A nanobody against an anti-sigma factor antagonist

The target was an anti-sigma factor antagonist from Streptosporangiaceae, with this sequence: MVPPDDTAFEVVLGEPGECTVVHIHGAFDWVTSPPLKANVERLWDSLRGGCLVLDLGPMSFCDSTGVGTLIELLNGCRERGVRLVLAAPPAYLRGMLTTTGLIELFEVTETVEQALQGSAGGEAGAGHPSPSR

The starting nanobody was: QVQLVETGGGLVQAGGSLRLSCAASGNLSGINLMGWFRQAPGKQRELVAAIFRGGSTKYADSVKGRFTISRDNTKGSVYLQMNSLKPEDTAVYYCAALDLSGGGGLNMYWGRGTQVTVSS

Here is the predicted structure of the unmutated complex.
Amino acid sequence: MVPPDDTAFEVVLGEPGECTVVHIHGAFDWVTSPPLKANVERLWDSLRGGCLVLDLGPMSFCDSTGVGTLIELLNGCRERGVRLVLAAPPAYLRGMLTTTGLIELFEVTETVEQALQGSAGGEAGAGHPSPSR
Amino acid sequence: QVQLVETGGGLVQAGGSLRLSCAASGNLSGINLMGWFRQAPGKQRELVAAIFRGGSTKYADSVKGRFTISRDNTKGSVYLQMNSLKPEDTAVYYCAALDLSGGGGLNMYWGRGTQVTVSS
Repeated sequence: MVPPDDTAFEVVLGEPGECTVVHIHGAFDWVTSPPLKANVERLWDSLRGGCLVLDLGPMSFCDSTGVGTLIELLNGCRERGVRLVLAAPPAYLRGMLTTTGLIELFEVTETVEQALQGSAGGEAGAGHPSPSR
Repeated sequence: QVQLVETGGGLVQAGGSLRLSCAASGNLSGINLMGWFRQAPGKQRELVAAIFRGGSTKYADSVKGRFTISRDNTKGSVYLQMNSLKPEDTAVYYCAALDLSGGGGLNMYWGRGTQVTVSS
């Protein structure tokens, strides 16, 4: 299935043990979330022990199907020891997640750069446990 | 459809314990996550603890080390063991189940809630 508009997602693979970043552009809904989920699912073996960053900054819209996909990805990541981070969620999504209490299920950062600092394991940025490589 | 029924709430003194139970019925095959939320007067509903289909758990920071969520694998029932209770744990506690089987939707089912009151 191909998204019907200028909506796209872009996967930037990290090296083994580093983060993979998925940039979500445009709408994240019942049309666009299944292809994204399928792409991430093909990557489970390469993501093992690493992290997945979902860049939500360019996202213009997210409905309940999109939120459901975020939860499914979270469960998949937790089953596989992959750290999931939501980067730059738009205020409407953060508000919705906060109001329902679901936001506490997720690790959230304001920028992709912050998410990567927590995962890279550098001298100054090791704020989170990460797999040893 | 999923129906959730909480039991086990009540009045307890600070430092005491309670165990909440959530009986789930209906079609549970699509349930990805079950958990406990709470709402104190004048506050928004907040997550207390969740258990995912794969068995991993998540806790709010305020309850870590004191509360334990568990699941009966055969029944799908969910429990919250609450130890070392504090007055700030006073709230209505809700069982919730998140069903993702609908192919395009997020269905969050809630119980009626059970009152937990912790007196000093």

The site lay mainly on two helical stretches of the target, Ser64 to Glu79 and Thr99 to Leu105, the latter interrupted by a turn at Gly101. It offered hydrophobic side chains, including Val67, Ile71, Leu74, Leu102 and Leu105, alongside polar Asn75, Arg78 and Glu79. Residues are numbered sequentially along each chain, not by an antibody convention. All structures and changes in binding came from a prediction model's assessment of the interface, and none was measured. Each mutant was built on the running best and compared with it.

1. Asn32Tyr/Met108Arg underperformed the starting design in silico. In the binder's CDR1, Asn32 had only grazed the target's Ile71, Glu72 and Asn75, while Met108 in CDR3 had rested on the target's Leu102. The mutant could not be placed reliably, so its contacts were unknown. Putting a charge against leucine may have been costly, although the tyrosine could also have been responsible.

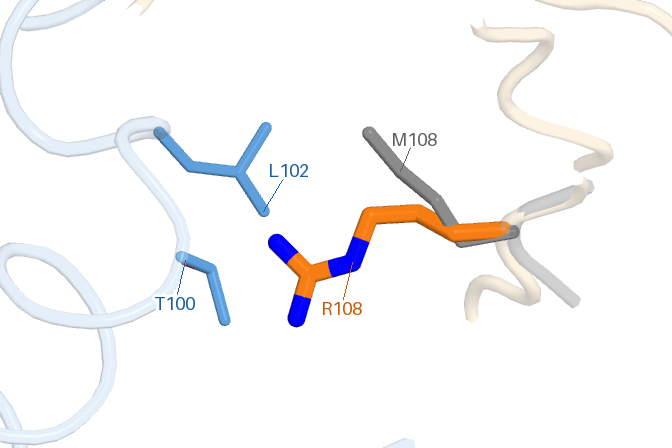
Met108Arg overlaid on the earlier pose near Thr100 and Leu102, with the old side chain gray, the new one orange and target residues blue. The close-ups each come from a single predicted structure, whose polar contacts are dashed; the text goes by what most predictions agree on, which may be fewer bonds.

2. With Phe52Ile/Gly54Ser, both in CDR2, the modelled interaction got weaker. The binder's Phe52 had lain against the target's Leu74, Asn75 and Arg78, whereas Gly54 had hardly reached Asn75 and Glu79. No dependable pose emerged. Isoleucine kept the hydrophobic character but lacked the flat ring, which perhaps suited this mix of leucine and arginine better.

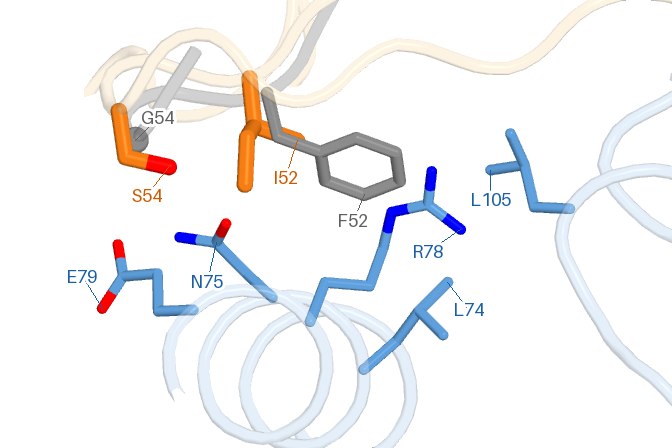
Phe52Ile/Gly54Ser overlaid on the earlier pose, near the target's Leu74, Asn75, Arg78 and Glu79.

3. Asn32Gln/Leu106Phe outperformed the starting design in silico by a wide margin and became the running best. Gln32, one methylene longer than asparagine, now packed against the target's Ile71 and hydrogen-bonded to Asn75. In CDR3, Phe106 kept leucine's contacts with the target's Ser64 and Val67 and added Leu102, bridging the two helical stretches. The binder's Arg53 also gained contact with Asn75 and a salt bridge to Glu79, while its Phe52 left Asn75 and its Leu100 left Ile71. Both substitutions plausibly helped by reaching further.

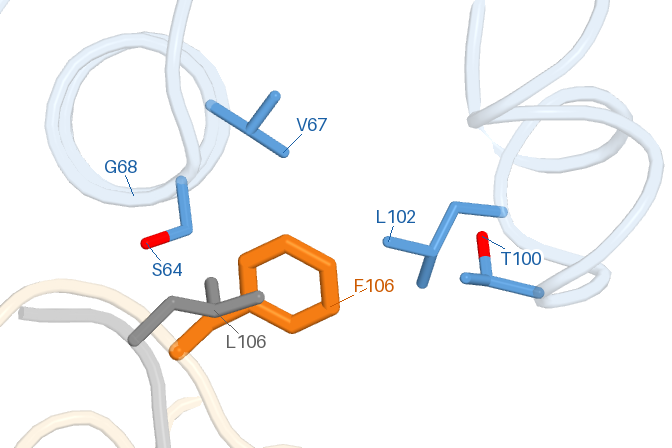
Leu106Phe among the target's Ser64, Val67, Gly68, Thr100 and Leu102.

4. Leu33Phe/Lys58Leu made the modelled interaction much weaker. The binder's Leu33 in CDR1 and Lys58 in CDR2 had both leaned on the target's Leu105, and with both replaced, the pose became uncertain. A ring at position 33 may have crowded that spot, or leucine may have lacked lysine's reach at position 58.

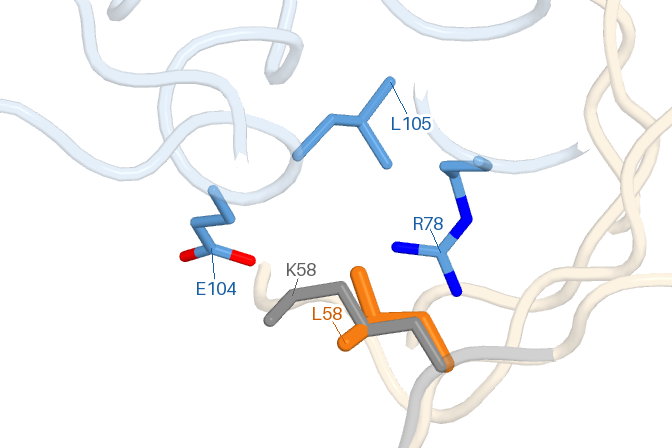
Lys58Leu superposed on the earlier pose, beside the target's Arg78, Glu104 and Leu105.

5. Gln32Ser/Ala50Ile fell far short of the running best in silico. The short serine only brushed the target's Ile71 and Asn75, forfeiting glutamine's hydrogen bonds, and the binder's Arg53 lost both Asn75 and its salt bridge to Glu79. Ile50 in CDR2 did press on the target's Leu105, which alanine had scarcely touched, and the binder's Leu100 regained Ile71. The added packing apparently could not replace the polar network.

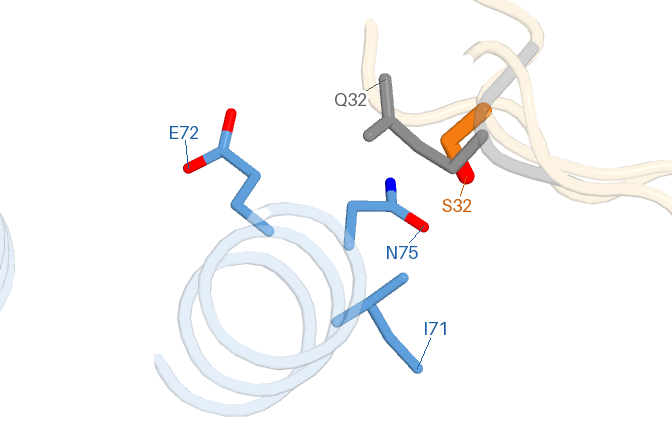
Gln32Ser facing the target's Ile71, Glu72 and Asn75.

6. Leu100Phe/Phe106Trp, both in CDR3, underperformed in silico. The binder's Phe100 added the target's Thr65 to leucine's contacts with Gly68 and Glu72. Trp106 retained its predecessor's partners, added the target's Gly68 and Thr100, and made a backbone hydrogen bond to Ser64, but the binder's Gly104 lost its own bond to Ser64. Broader contact thus brought no benefit, possibly because two larger rings strained the loop.

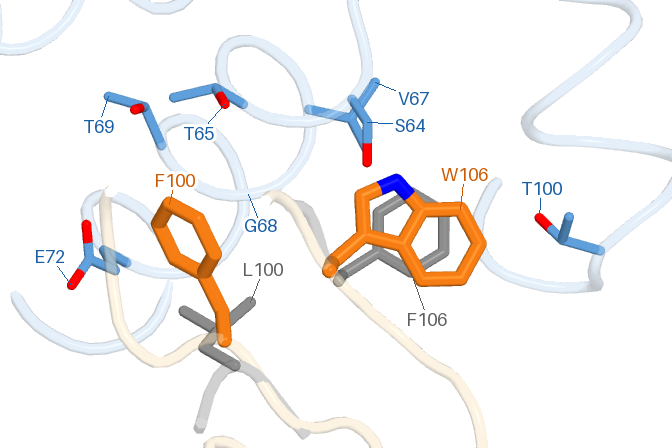
Phe106Trp/Leu100Phe against the target's Ser64, Thr65, Val67, Gly68, Glu72 and Thr100.

7. Thr57Tyr/Leu98Tyr strengthened the modelled interaction and was carried forward. Position 57 in CDR2 made a backbone hydrogen bond to the target's Arg78 with either side chain. In CDR3, Leu98 had touched the target's Ile71 and Leu102; tyrosine kept Leu102 and hydrogen-bonded to the backbone of the target's Thr100. Around it, the binder's Phe106 picked up Ile71, its Leu47 picked up Leu105, and its Met108 moved from Leu102 to Thr100. Tyr98, combining a ring with a polar tip, seemed the likelier contributor.

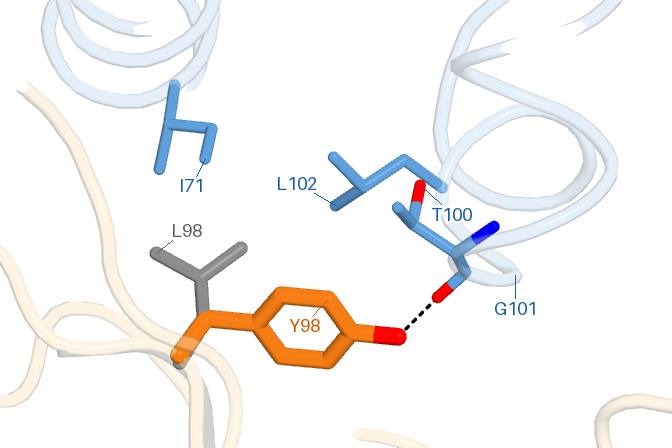
Leu98Tyr beside the target's Ile71, Thr100, Gly101 and Leu102.

8. Gly54Asp/Tyr57Thr outperformed that design in silico and became the running best in turn. The restored Thr57 kept the backbone bond to the target's Arg78, suggesting that tyrosine had been dispensable there. Asp54 now rested against the target's Glu79, which glycine had merely skimmed, and the binder's Phe106 gained a main-chain hydrogen bond with Ser64. Two neighbouring acids would normally repel, so the local contact did not explain the gain.

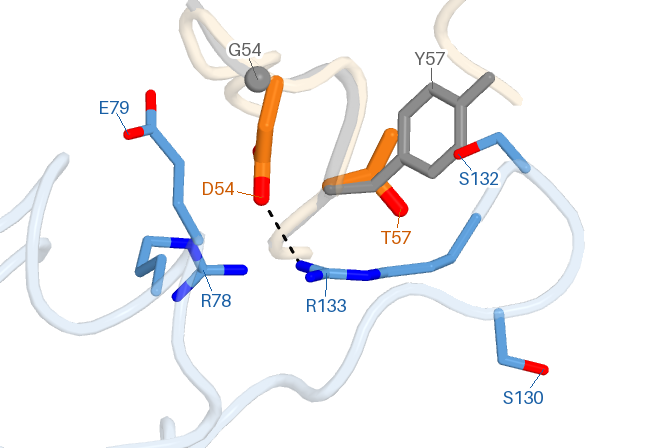
Tyr57Thr/Gly54Asp near the target's Arg78, Glu79 and Arg133, with the old binder laid onto the new pose.

9. The modelled interaction weakened with Lys58Arg/Gly105Tyr. Like lysine, Arg58 lay on the target's Leu105, and it added a hydrogen bond to the backbone of Glu104. Tyr105 in CDR3 reached the target's Ser64 and Thr65 no better than glycine had, and the adjacent Phe106 lost its main-chain bond with Ser64. The loop may have needed glycine's flexibility to make that bond.

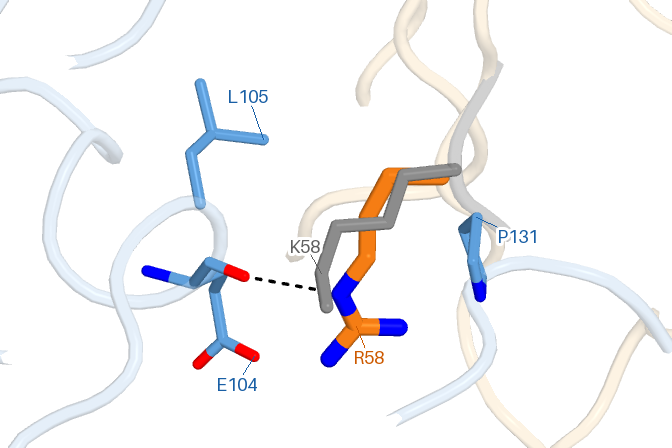
Lys58Arg next to the target's Glu104, Leu105 and Pro131.

10. Asp54Tyr/Leu100Phe underperformed heavily in silico. Tyr54 touched the target's Asn75 as well as Glu79, while the binder's Arg53 lost its contact with the first and its salt bridge to the second, as though displaced by the ring. Phe100 again added the target's Thr65, and again a backbone bond to Ser64 disappeared, this time from the binder's Phe106.

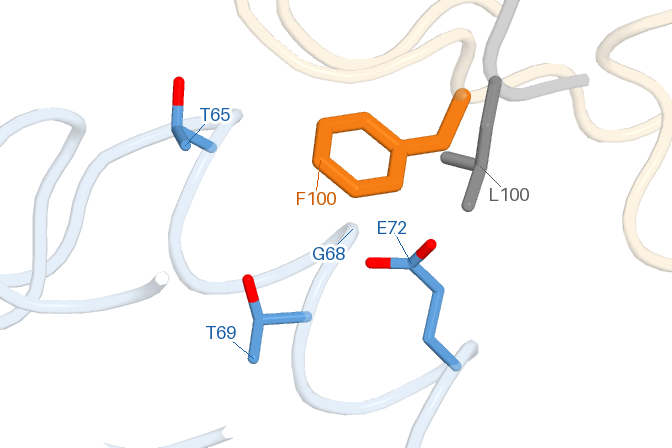
Leu100Phe against the target's Thr65, Gly68, Thr69 and Glu72.

11. For Leu33Tyr/Phe52Thr, the modelled interaction was far weaker. The binder's Leu33 had contacted the target's Leu105, and Phe52 had covered Leu74 and Arg78. The mutant had no trustworthy placement. It repeated two earlier kinds of change, adding a ring at position 33 and removing one at position 52, and either could have spoiled the fit.

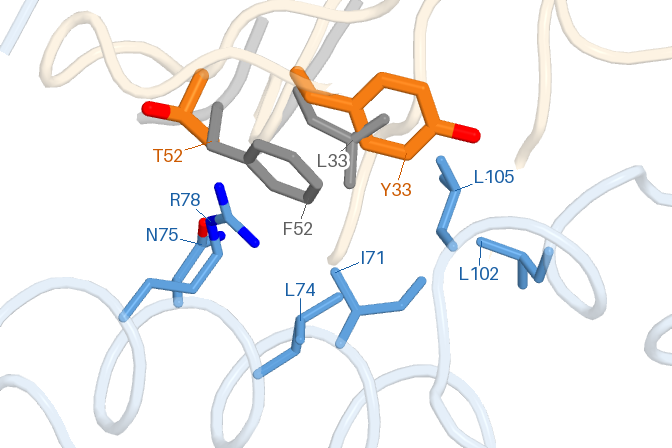
Leu33Tyr/Phe52Thr overlaid on the earlier pose, near the target's Ile71, Leu74, Arg78 and Leu105.

12. Phe52Gly/Leu100Asn trailed the running best by a long way in silico. Glycine removed the side chain that had met the target's Leu74 and Arg78, and asparagine put a polar amide where leucine had lain over Gly68 and Glu72. The pose was unresolved, but losing hydrophobic surface in two loops at once was a reasonable explanation.

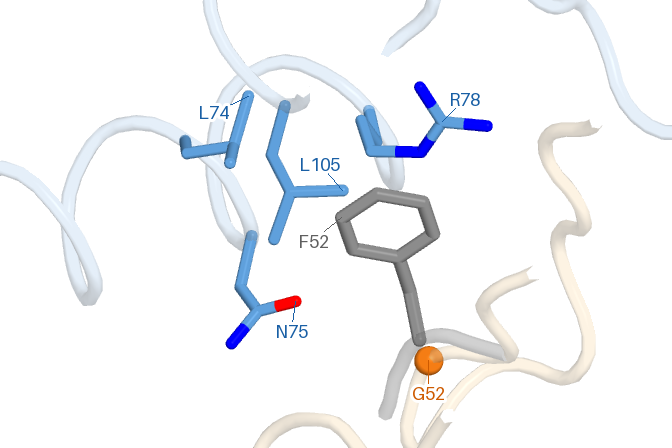
Phe52Gly superposed on the earlier pose, by the target's Leu74, Asn75, Arg78 and Leu105.

13. Asp54Lys/Tyr98Trp sharply weakened the modelled interaction. Lys54 touched the target's Glu79 but formed no salt bridge, despite the opposite charges. Trp98 kept the target's Leu102, exchanged Leu105 for Val67 and Ile71, and lost tyrosine's hydrogen bond to Thr100. Meanwhile the binder's Phe106 lost Ile71, Leu102 and its main-chain bond with Ser64. The bulkier indole appeared to intrude on its neighbour's space.

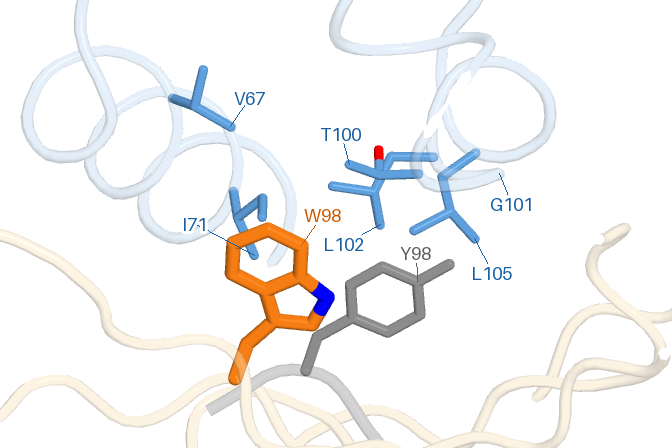
Tyr98Trp among the target's Val67, Ile71, Thr100, Leu102 and Leu105.

14. Tyr98Lys/Leu100Val also underperformed greatly in silico. The binder's Tyr98 had bonded to the backbone of the target's Thr100 and packed against Leu102 and Leu105, while its Leu100 had covered Gly68 and Glu72. The complex could not be modelled with confidence. Lysine was probably ill suited to a leucine-lined surface, and valine may have been too short.

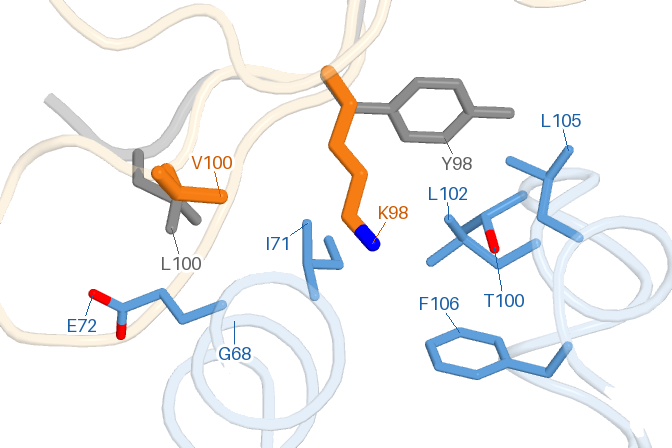
Tyr98Lys/Leu100Val overlaid on the earlier pose, near the target's Gly68, Ile71, Glu72, Thr100, Leu102 and Leu105.

15. Phe52Asn/Gly105Ser left the modelled interaction much weaker. The binder's Gly105 had made only glancing contact with the target's Ser64 and Thr65, so the loss of Phe52 from Leu74 and Arg78 was the more obvious suspect. With the pose in doubt, however, a stiffer CDR3 could not be excluded.

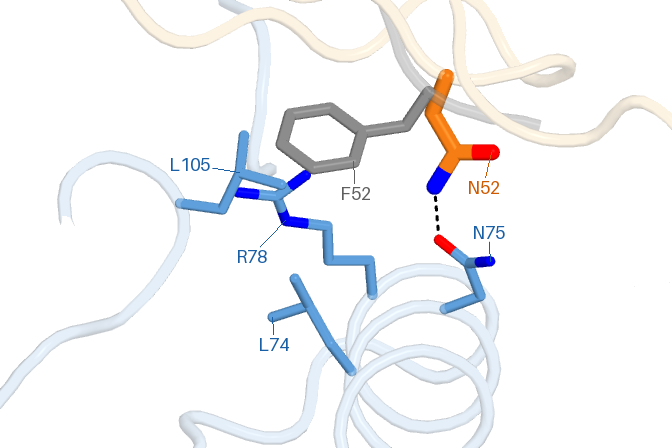
Phe52Asn beside the target's Leu74, Asn75, Arg78 and Leu105.

16. Phe52Ala/Phe106Leu underperformed in silico by a large margin. Besides removing the ring on the target's Leu74 and Arg78, it shrank the binder's Phe106, which had spanned Ser64, Val67, Ile71, Thr100 and Leu102. No reliable pose was found. Since the starting design had docked with leucine at position 106, the alanine may have been the greater disruption.

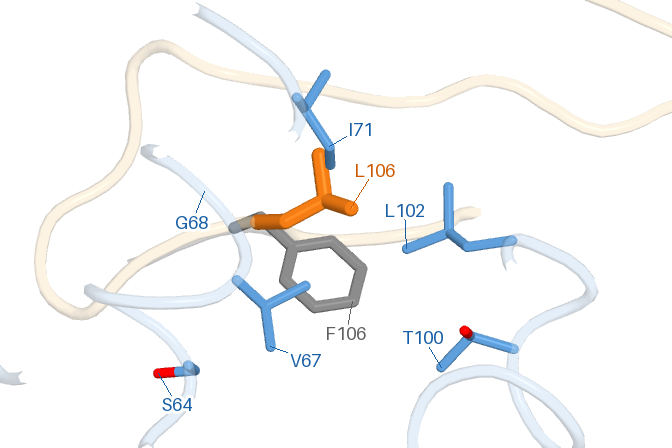
Phe106Leu superposed on the earlier pose, among the target's Ser64, Val67, Ile71, Thr100 and Leu102.

The best design overall was mutant 8, which differed from the start by Asn32Gln/Gly54Asp/Leu98Tyr/Leu106Phe. It far outperformed the starting nanobody in silico, and its interface was predicted with confidence. Its sequence was: QVQLVETGGGLVQAGGSLRLSCAASGNLSGIQLMGWFRQAPGKQRELVAAIFRDGSTKYADSVKGRFTISRDNTKGSVYLQMNSLKPEDTAVYYCAAYDLSGGGGFNMYWGRGTQVTVSS

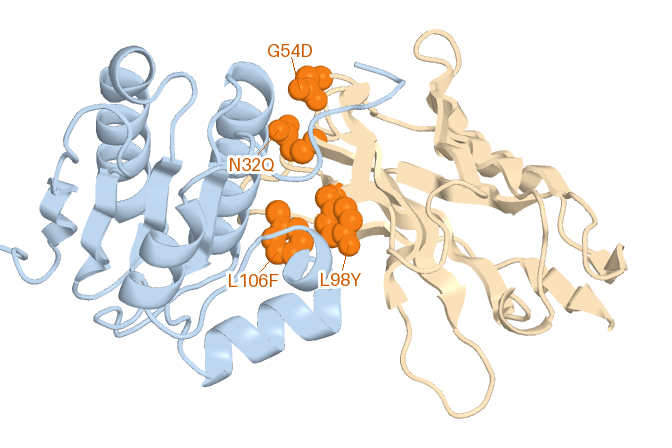
The final complex, with the target pale blue, the binder pale orange and side chains that differ from the start as orange spheres.

Because substitutions always came in pairs, the preferences of single positions remained inferences. The predictions favored aromatic residues of the right size at three binder positions: Phe52 on the target's Leu74 and Arg78, Tyr98 on Leu102 and Leu105 with a hydrogen bond to Thr100, and Phe106 across Val67, Ile71 and Leu102. They also favored a polar edge, with the binder's Gln32 bonding to Asn75, Arg53 pairing with Glu79, and Ser56 and Thr57 holding Arg78. Aspartate was preferred at position 54, for unclear reasons.

Elsewhere the predictions favored keeping the binder's Leu33 and Lys58 on the target's Leu105, its Leu100 over Gly68, and its Gly105 within the loop whose backbone bonded to Ser64. They argued against removing the ring at position 52, adding rings at 33, 54 or 100, enlarging 98 or 106 to tryptophan, and placing a charge against the target's Leu102.